# Reading a nanobody's interface with a GYD domain-containing protein

The target is a GYD domain-containing protein from Alphaproteobacteria: MATANYWLSFMVATERSAAKGVESLRRQSIYAAVQVFDSGYWDETTSFILFEADDDIDVVGKAVVAGLDSDLDLLILRKVSSASARYWGKVTQPTSLGGYVANIARLR

The starting nanobody, numbered sequentially along its chain: QLQLVESGGGLVQAGGSMRLSCAASGSILYYPMGWHRQAPGKQRELVAAIFAEVAKYDDSVKGRFTISRDNTKNTVYLQMNSLKVEDTAVYYCARWEGRDPDNKYWGQGTQVTVSS

The two are predicted to dock like this:
Amino acid sequence: MATANYWLSFMVATERSAAKGVESLRRQSIYAAVQVFDSGYWDETTSFILFEADDDIDVVGKAVVAGLDSDLDLLILRKVSSASARYWGKVTQPTSLGGYVANIARLR
Amino acid sequence: QLQLVESGGGLVQAGGSMRLSCAASGSILYYPMGWHRQAPGKQRELVAAIFAEVAKYDDSVKGRFTISRDNTKNTVYLQMNSLKVEDTAVYYCARWEGRDPDNKYWGQGTQVTVSS
């Protein structure tokens, strides 16, 4: 696939995850995963990362959430070059989110 | 503190194959892992990285090298096929730690020498 720009936004809960560990470790996993796709990502605001990848949005999504806990954390991922978006985790108002972000779907 | 130990390097003829292993003293499950190499007089360069279902390769090794991991053994592998003299280098295993790209755990390296 051609290289595309992505952004993601996330919230990592302060609670410890029995399976995935403490907040700081889960937060670190997002940045570490992005670096597999793009070593030069942009992250000057908190909890938001711009990066490039040449993979499908579902492949990128599975990688960036792999260290997170779906009962505690959440993440939104957008492929800028297309109308594709995914949400994952403890999102309590998905209908409202869909009103702002076209073609958003739950990451499996 | 996490330790990474590479093994499997040595001397091989061009066109041959070799498999490197990297044993970790702790979990690698939720971290990207990778192989870098440094040839004499050159800077260390990324060869391959793996995380989740994604593997990435430097263009110079695509189709010849395969990175894989065994999370139950905390081990990462690099299968190197169709080796060329220019693949001669010290190969280092690394674990990405987070936001700072320079913040990695590194192994001590294993020498791979490809003779013509």

None of these binders has been made or tested, so every structure and outcome is a computed prediction.

## CDR contacts with the target's helices and acidic loops

Binder K56 lies against target V36 and F37 and forms salt bridges with D54 and D55. Binder G98 makes a backbone hydrogen bond to target Q35, which binder P101 grazes. Should we expect K56Q/G98L/P101E to leave binding intact, or change it?

The prediction is a change for the worse. The design has no reliable placement on the target, so the contacts cannot tell us which edit is responsible. The starting nanobody remains our template, the best design so far.

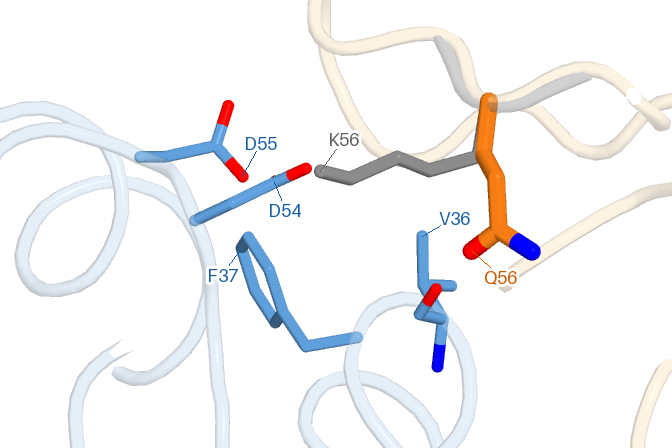
K56Q laid onto the template's pose, with the old side chain gray, the new one orange, and target V36, F37, D54 and D55 blue. Only one of the repeated predictions is pictured each time, with dashes for its possible hydrogen bonds; the text counts only contacts that most of the models share.

In CDR1, binder Y30 rests against target loop residues K20 and G67. If we introduce Y30N, what happens to binding?

Predicted binding stays put, and so does the template. The smaller asparagine only brushes target K20, S29, A66 and G67, and binder W96 loses its hydrogen bond to target Q35. Neither that bond nor the tyrosine ring seems essential.

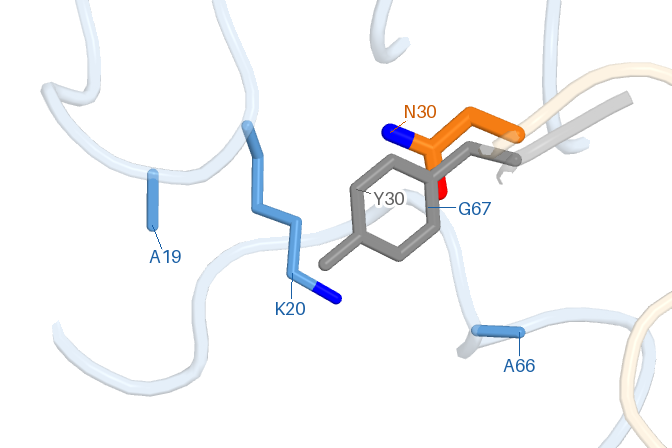
Y30N beside target A19, K20, A66 and G67.

Binder W96 lies against target Q35 as well as bonding to it. Binder R99 leans on target Y31, makes backbone hydrogen bonds to Q35 and Y41, and holds D43 by a salt bridge and a hydrogen bond. Where does Y30N/W96Y/R99K stand relative to the template?

Level with it in predicted binding, so the edits are dropped. N30 and Y96 make only glancing contact, while binder V54 gains target V59. Lysine keeps the contact with target Y31, the Y41 bond and the D43 salt bridge, as suits another long, positive side chain.

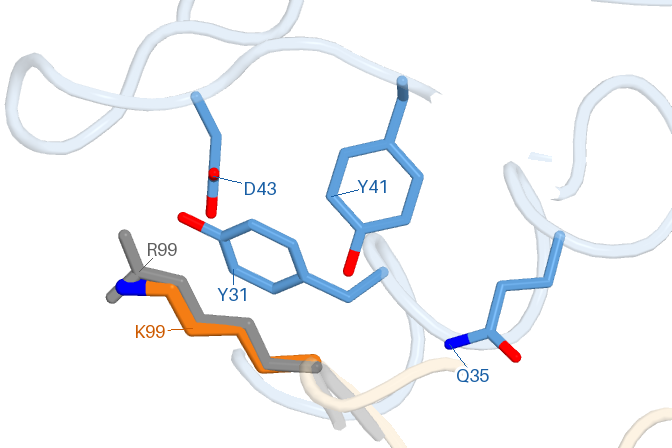
R99K among target Y31, Q35, Y41 and D43.

Return to binder Y30 by the target's loops, K56 by its acidic pair and G98 by its Q35. Is binding gained or reduced with Y30N/K56Y/G98Y?

Reduced, by prediction, and no dependable pose emerges. Y30N is harmless alone, so suspicion falls on the two new tyrosines, which this design cannot separate.

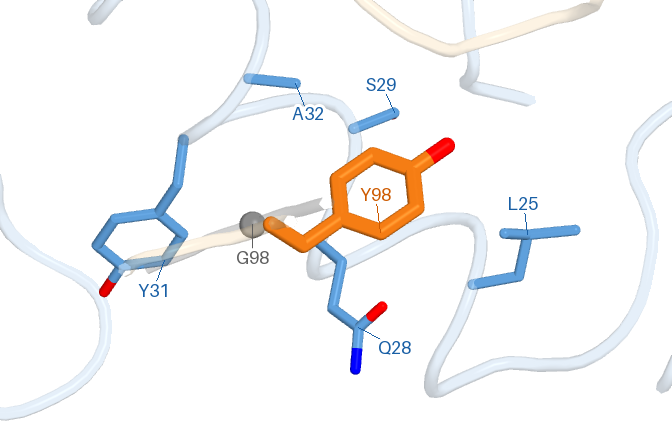
G98Y near target L25, Q28, S29, Y31 and A32.

Now take only binder R99, which spans target Y31, Q35, Y41 and D43. Is R99K an improvement or a regression?

Neither; it is predicted to perform on par, and arginine stays. Lysine retains target Y31, the Q35 backbone bond and the D43 salt bridge. The hydrogen bonds to Y41 and D43 go, as does binder W96's bond to Q35, apparently at little cost.

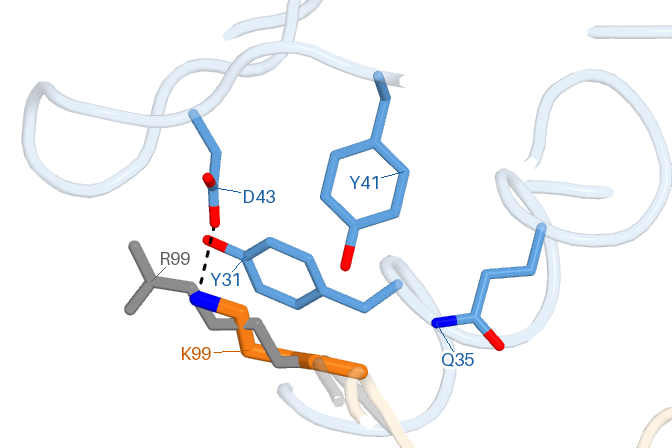
R99K with target Y31, Q35, Y41 and D43.

Binder K56 pairs with target D54 and D55, and binder R99 with target D43. Should we expect K56M/R99N to leave binding intact?

Computed binding changes for the worse, with no trustworthy pose. Removing two positive charges that face acidic loops is a plausible cause, though the two edits need not matter equally.

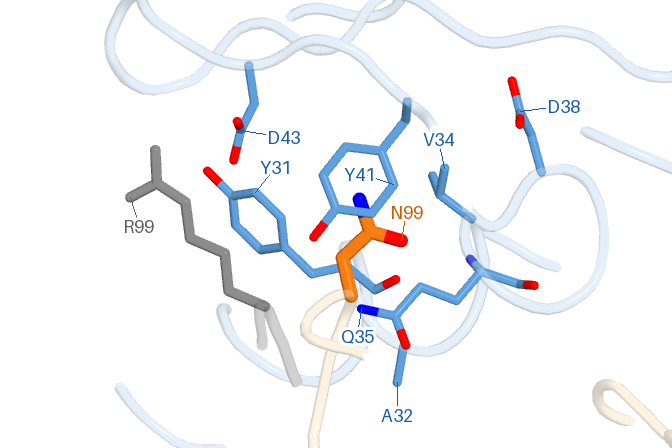
R99N laid onto the template's pose, near target Y31, Q35, Y41 and D43.

## Around target Q35

Binder G98 has no side chain and bonds to target Q35 through its backbone. What happens if we introduce G98D alone?

Predicted binding decreases, and the nanobody's position becomes uncertain. The loop may run too close to the target's helix to fit a side chain, or may need glycine's flexibility. Either would also fit the earlier losses involving leucine and tyrosine here.

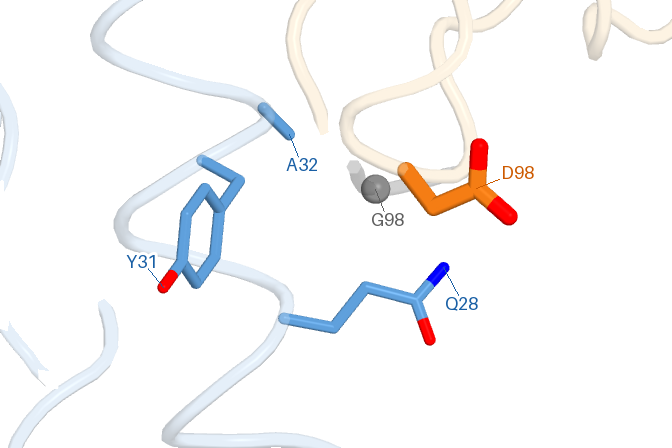
G98D beside target Q28, Y31 and A32.

Binder L29 has no lasting contact with the target, while W96 touches and hydrogen-bonds to target Q35. Where does L29D/W96F stand against the template?

Ahead in predicted binding, and it becomes the new template. D29 still has no steady partner. F96 lies against Q35 without a hydrogen bond, and binder R99 gains a backbone bond to target Q28. Perhaps the smaller ring lets CDR3 settle better, but the edits arrive together and neither can yet take credit.

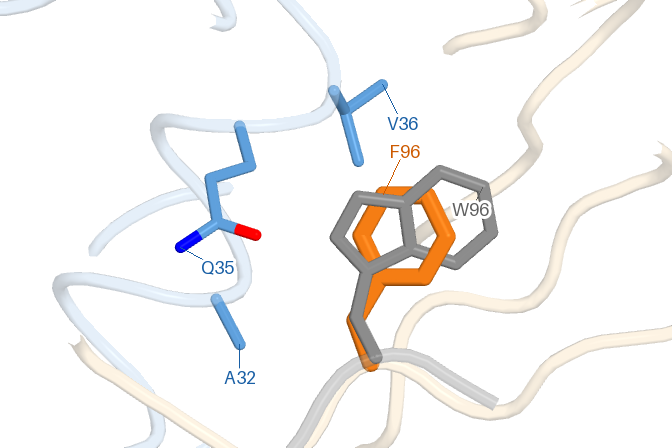
W96F next to target A32, Q35 and V36.

In this template, binder Y31 skims target L25, and binder F96 covers target Q35. Is binding gained or reduced with Y31L/F96D?

Greatly reduced, the prediction says, with no settled pose to inspect. Two aromatic rings disappear, and burying aspartate's charge against the helix could be costly, though its share is unknown.

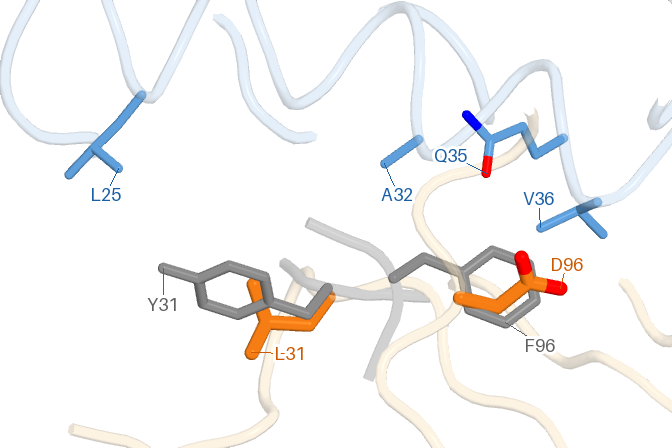
Y31L/F96D laid onto the template's pose, with target L25, A32, Q35 and V36.

Suppose we keep binder D29 and change only the ring against target Q35. Is F96W an improvement or a regression?

A predicted regression. Tryptophan still rests on Q35, but binder R99 loses its backbone bond to target Q28. This isolates position 96: phenylalanine is favored in this template, possibly through its effect on the neighboring loop.

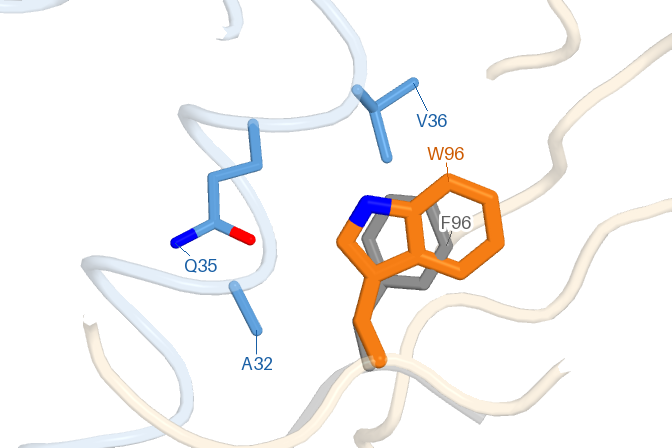
F96W next to target A32, Q35 and V36.

## The surface around target V36 and F37

Binder K56 currently touches target V36 and pairs with D54 and D55. Should we expect K56Y to leave binding intact, or change it?

The modelled change is for the better, and Y56 joins D29 and F96 in the template. The ring meets target M1, F37, D54 and V59, with a hydrogen bond to D54. Binder L46 and F51 gain target V36, while some other contacts lapse, including the Q28 bond. Broader packing seems to repay the lost salt bridges, which also makes G98Y the likelier culprit in Y30N/K56Y/G98Y.

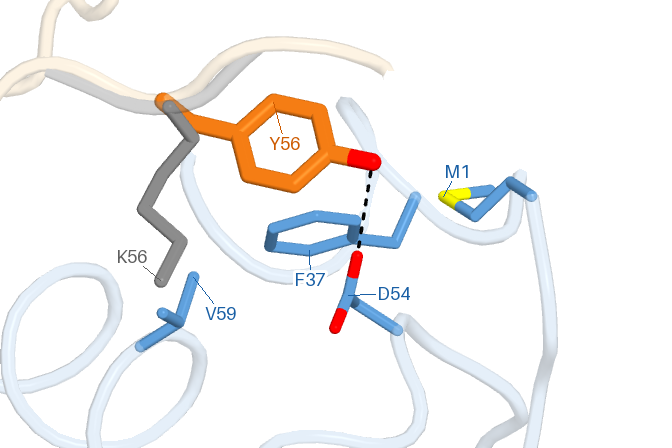
K56Y with target M1, F37, D54 and V59, the old binder laid onto the new pose.

Binder P32 sits on target A32 and V36, binder Y56 on the patch around target F37, and binder F96 on target Q35 and V36. What happens when we introduce P32L/Y56K/F96W?

Predicted binding increases, and all three edits enter the template. The pose shifts: L32 spans target A32, Q35 and V36, K56 recovers its salt bridges, and W96 only grazes Q35. Binder Y30 trades target L25 for A66, G67 and a backbone bond to Q28. Since the other two edits undo earlier gains, leucine's fit against the helix is the likely source, although it is not examined alone.

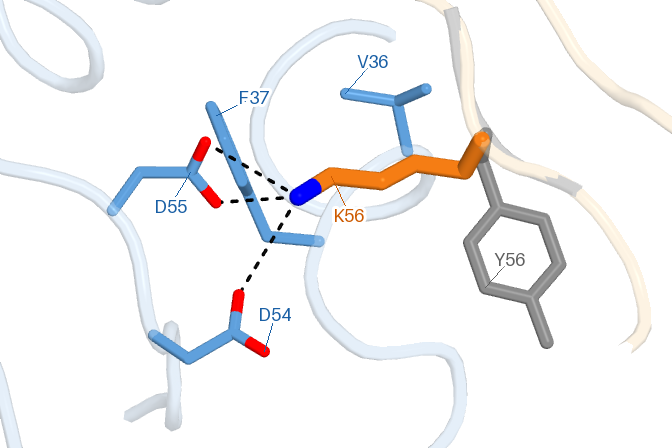
Y56K with target V36, F37, D54 and D55, the old binder laid onto the new pose.

With binder L32 covering target A32, Q35 and V36, is binding gained or reduced with L32W?

Reduced, in the prediction. Tryptophan touches target S29, A32, A33, V36 and A63 and hydrogen-bonds to the S29 backbone. Yet the pose moves, binder Y30 leaves target A66 and G67 for G21 and L25, and binder F51 loses target A32. The large ring probably wins its contacts by displacing its neighbors.

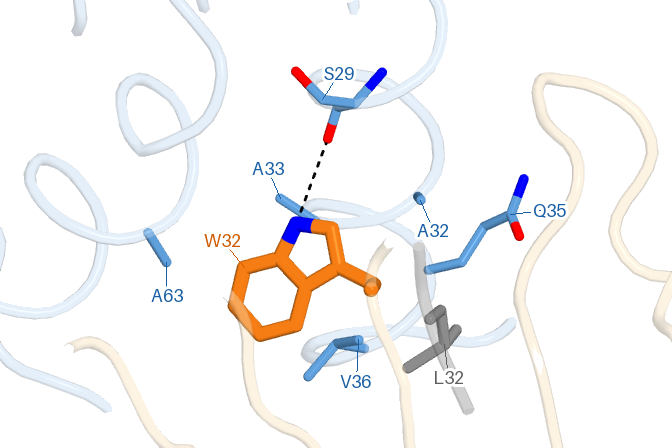
L32W among target S29, A32, A33, Q35, V36 and A63.

Binder L32 and G98 both meet target Q35, one by packing and the other by a backbone bond. Where does L32I/G98P stand relative to the template?

Behind it in predicted binding. Isoleucine keeps leucine's partners, whereas proline touches target Q28 and loses the Q35 bond, and binder R99 loses its bond to target Y41. Proline, rigid and lacking a backbone NH, is the likelier cause, but isoleucine is not cleared.

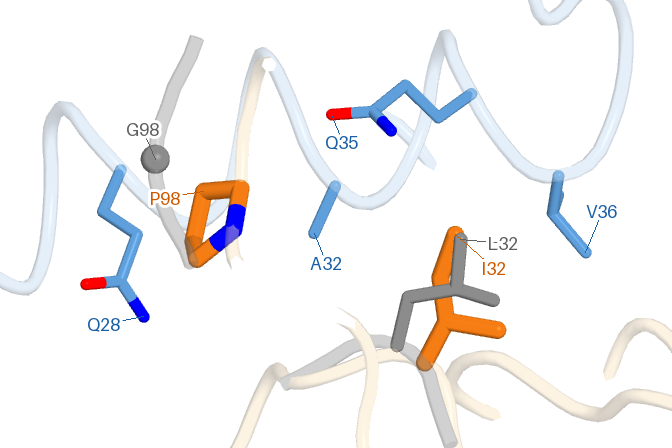
L32I/G98P with target Q28, A32, Q35 and V36.

Binder I50 just reaches target V36, part of the patch beneath binder L32. Is L32E/I50P an improvement or a regression?

A large predicted regression, leaving no credible pose. Glutamate would bring charge to a mostly nonpolar patch, and proline could distort the strand leading into binder F51. Either or both may be responsible.

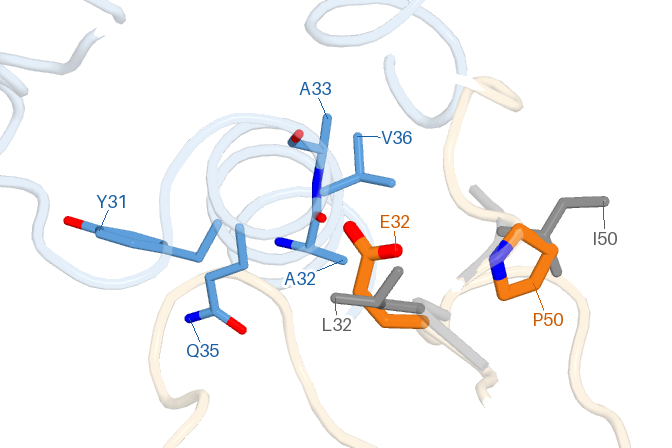
L32E/I50P laid onto the template's pose, near target Y31, A32, A33, Q35 and V36.

## CDR3 beside target Y41 and D43

Binder R99 still lies against target Y31, bonds to Q35 and Y41, and pairs with D43. Should we expect R99P to leave binding intact, or change it?

It is predicted to stay intact, and the template keeps arginine. Proline gives up D43 but retains target Y31 and the backbone bonds to Q35 and Y41. As lysine is also tolerated, packing and backbone position appear to matter more here than any particular side chain or charge.

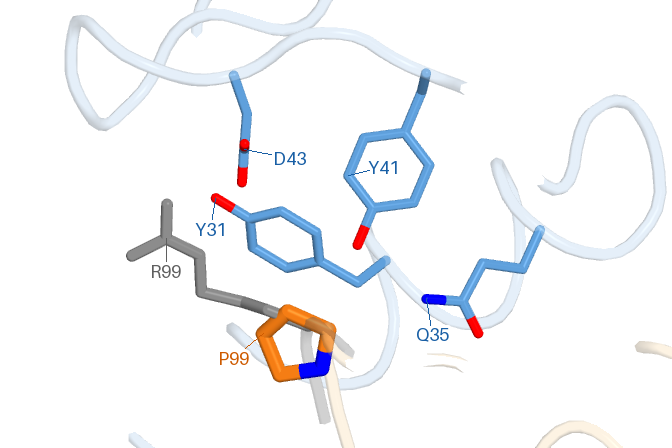
R99P among target Y31, Q35, Y41 and D43.

## What the target asks of a binder

The best design overall carries L29D/P32L and is predicted to bind far better than the start: QLQLVESGGGLVQAGGSMRLSCAASGSIDYYLMGWHRQAPGKQRELVAAIFAEVAKYDDSVKGRFTISRDNTKNTVYLQMNSLKVEDTAVYYCARWEGRDPDNKYWGQGTQVTVSS

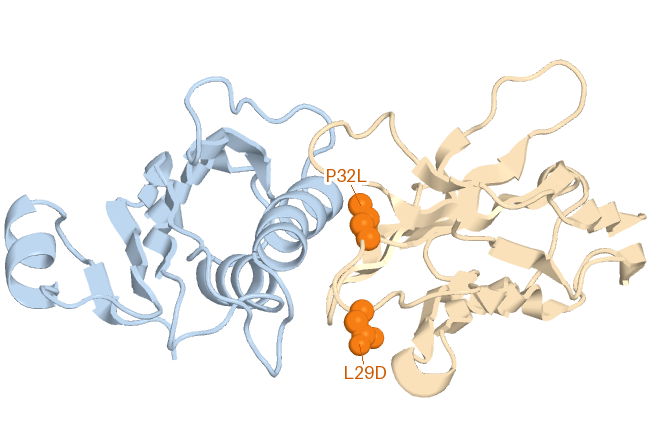
The final complex, with the target pale blue, the binder pale orange, and side chains that differ from the start as orange spheres.

The predictions favor nonpolar cover for the target's helical surface around A32, A33, V36 and F37, supplied by binder L32, F51 and V54. Position 32 appears to suit a medium-sized hydrophobic side chain such as leucine, while the roles of F51 and V54 are inferred from contacts alone. Binder position 56 does well when it combines packing against target F37 with a polar link to D54, as lysine and tyrosine both do.

In CDR3, the predictions favor glycine at 98 and a residue at 99 that rests on target Y31 while its backbone bonds to Q35. Position 96 is aromatic in every favored design, though the best ring may depend on the pose. Binder Y30 is replaceable by asparagine in the starting design, and D29 is carried along without a demonstrated role.

They argue against tryptophan at 32 and against replacing G98. With less certainty, because those edits come in combinations, they also discourage acidic residues at 32 or 96, proline at 50, and glutamine or methionine at 56.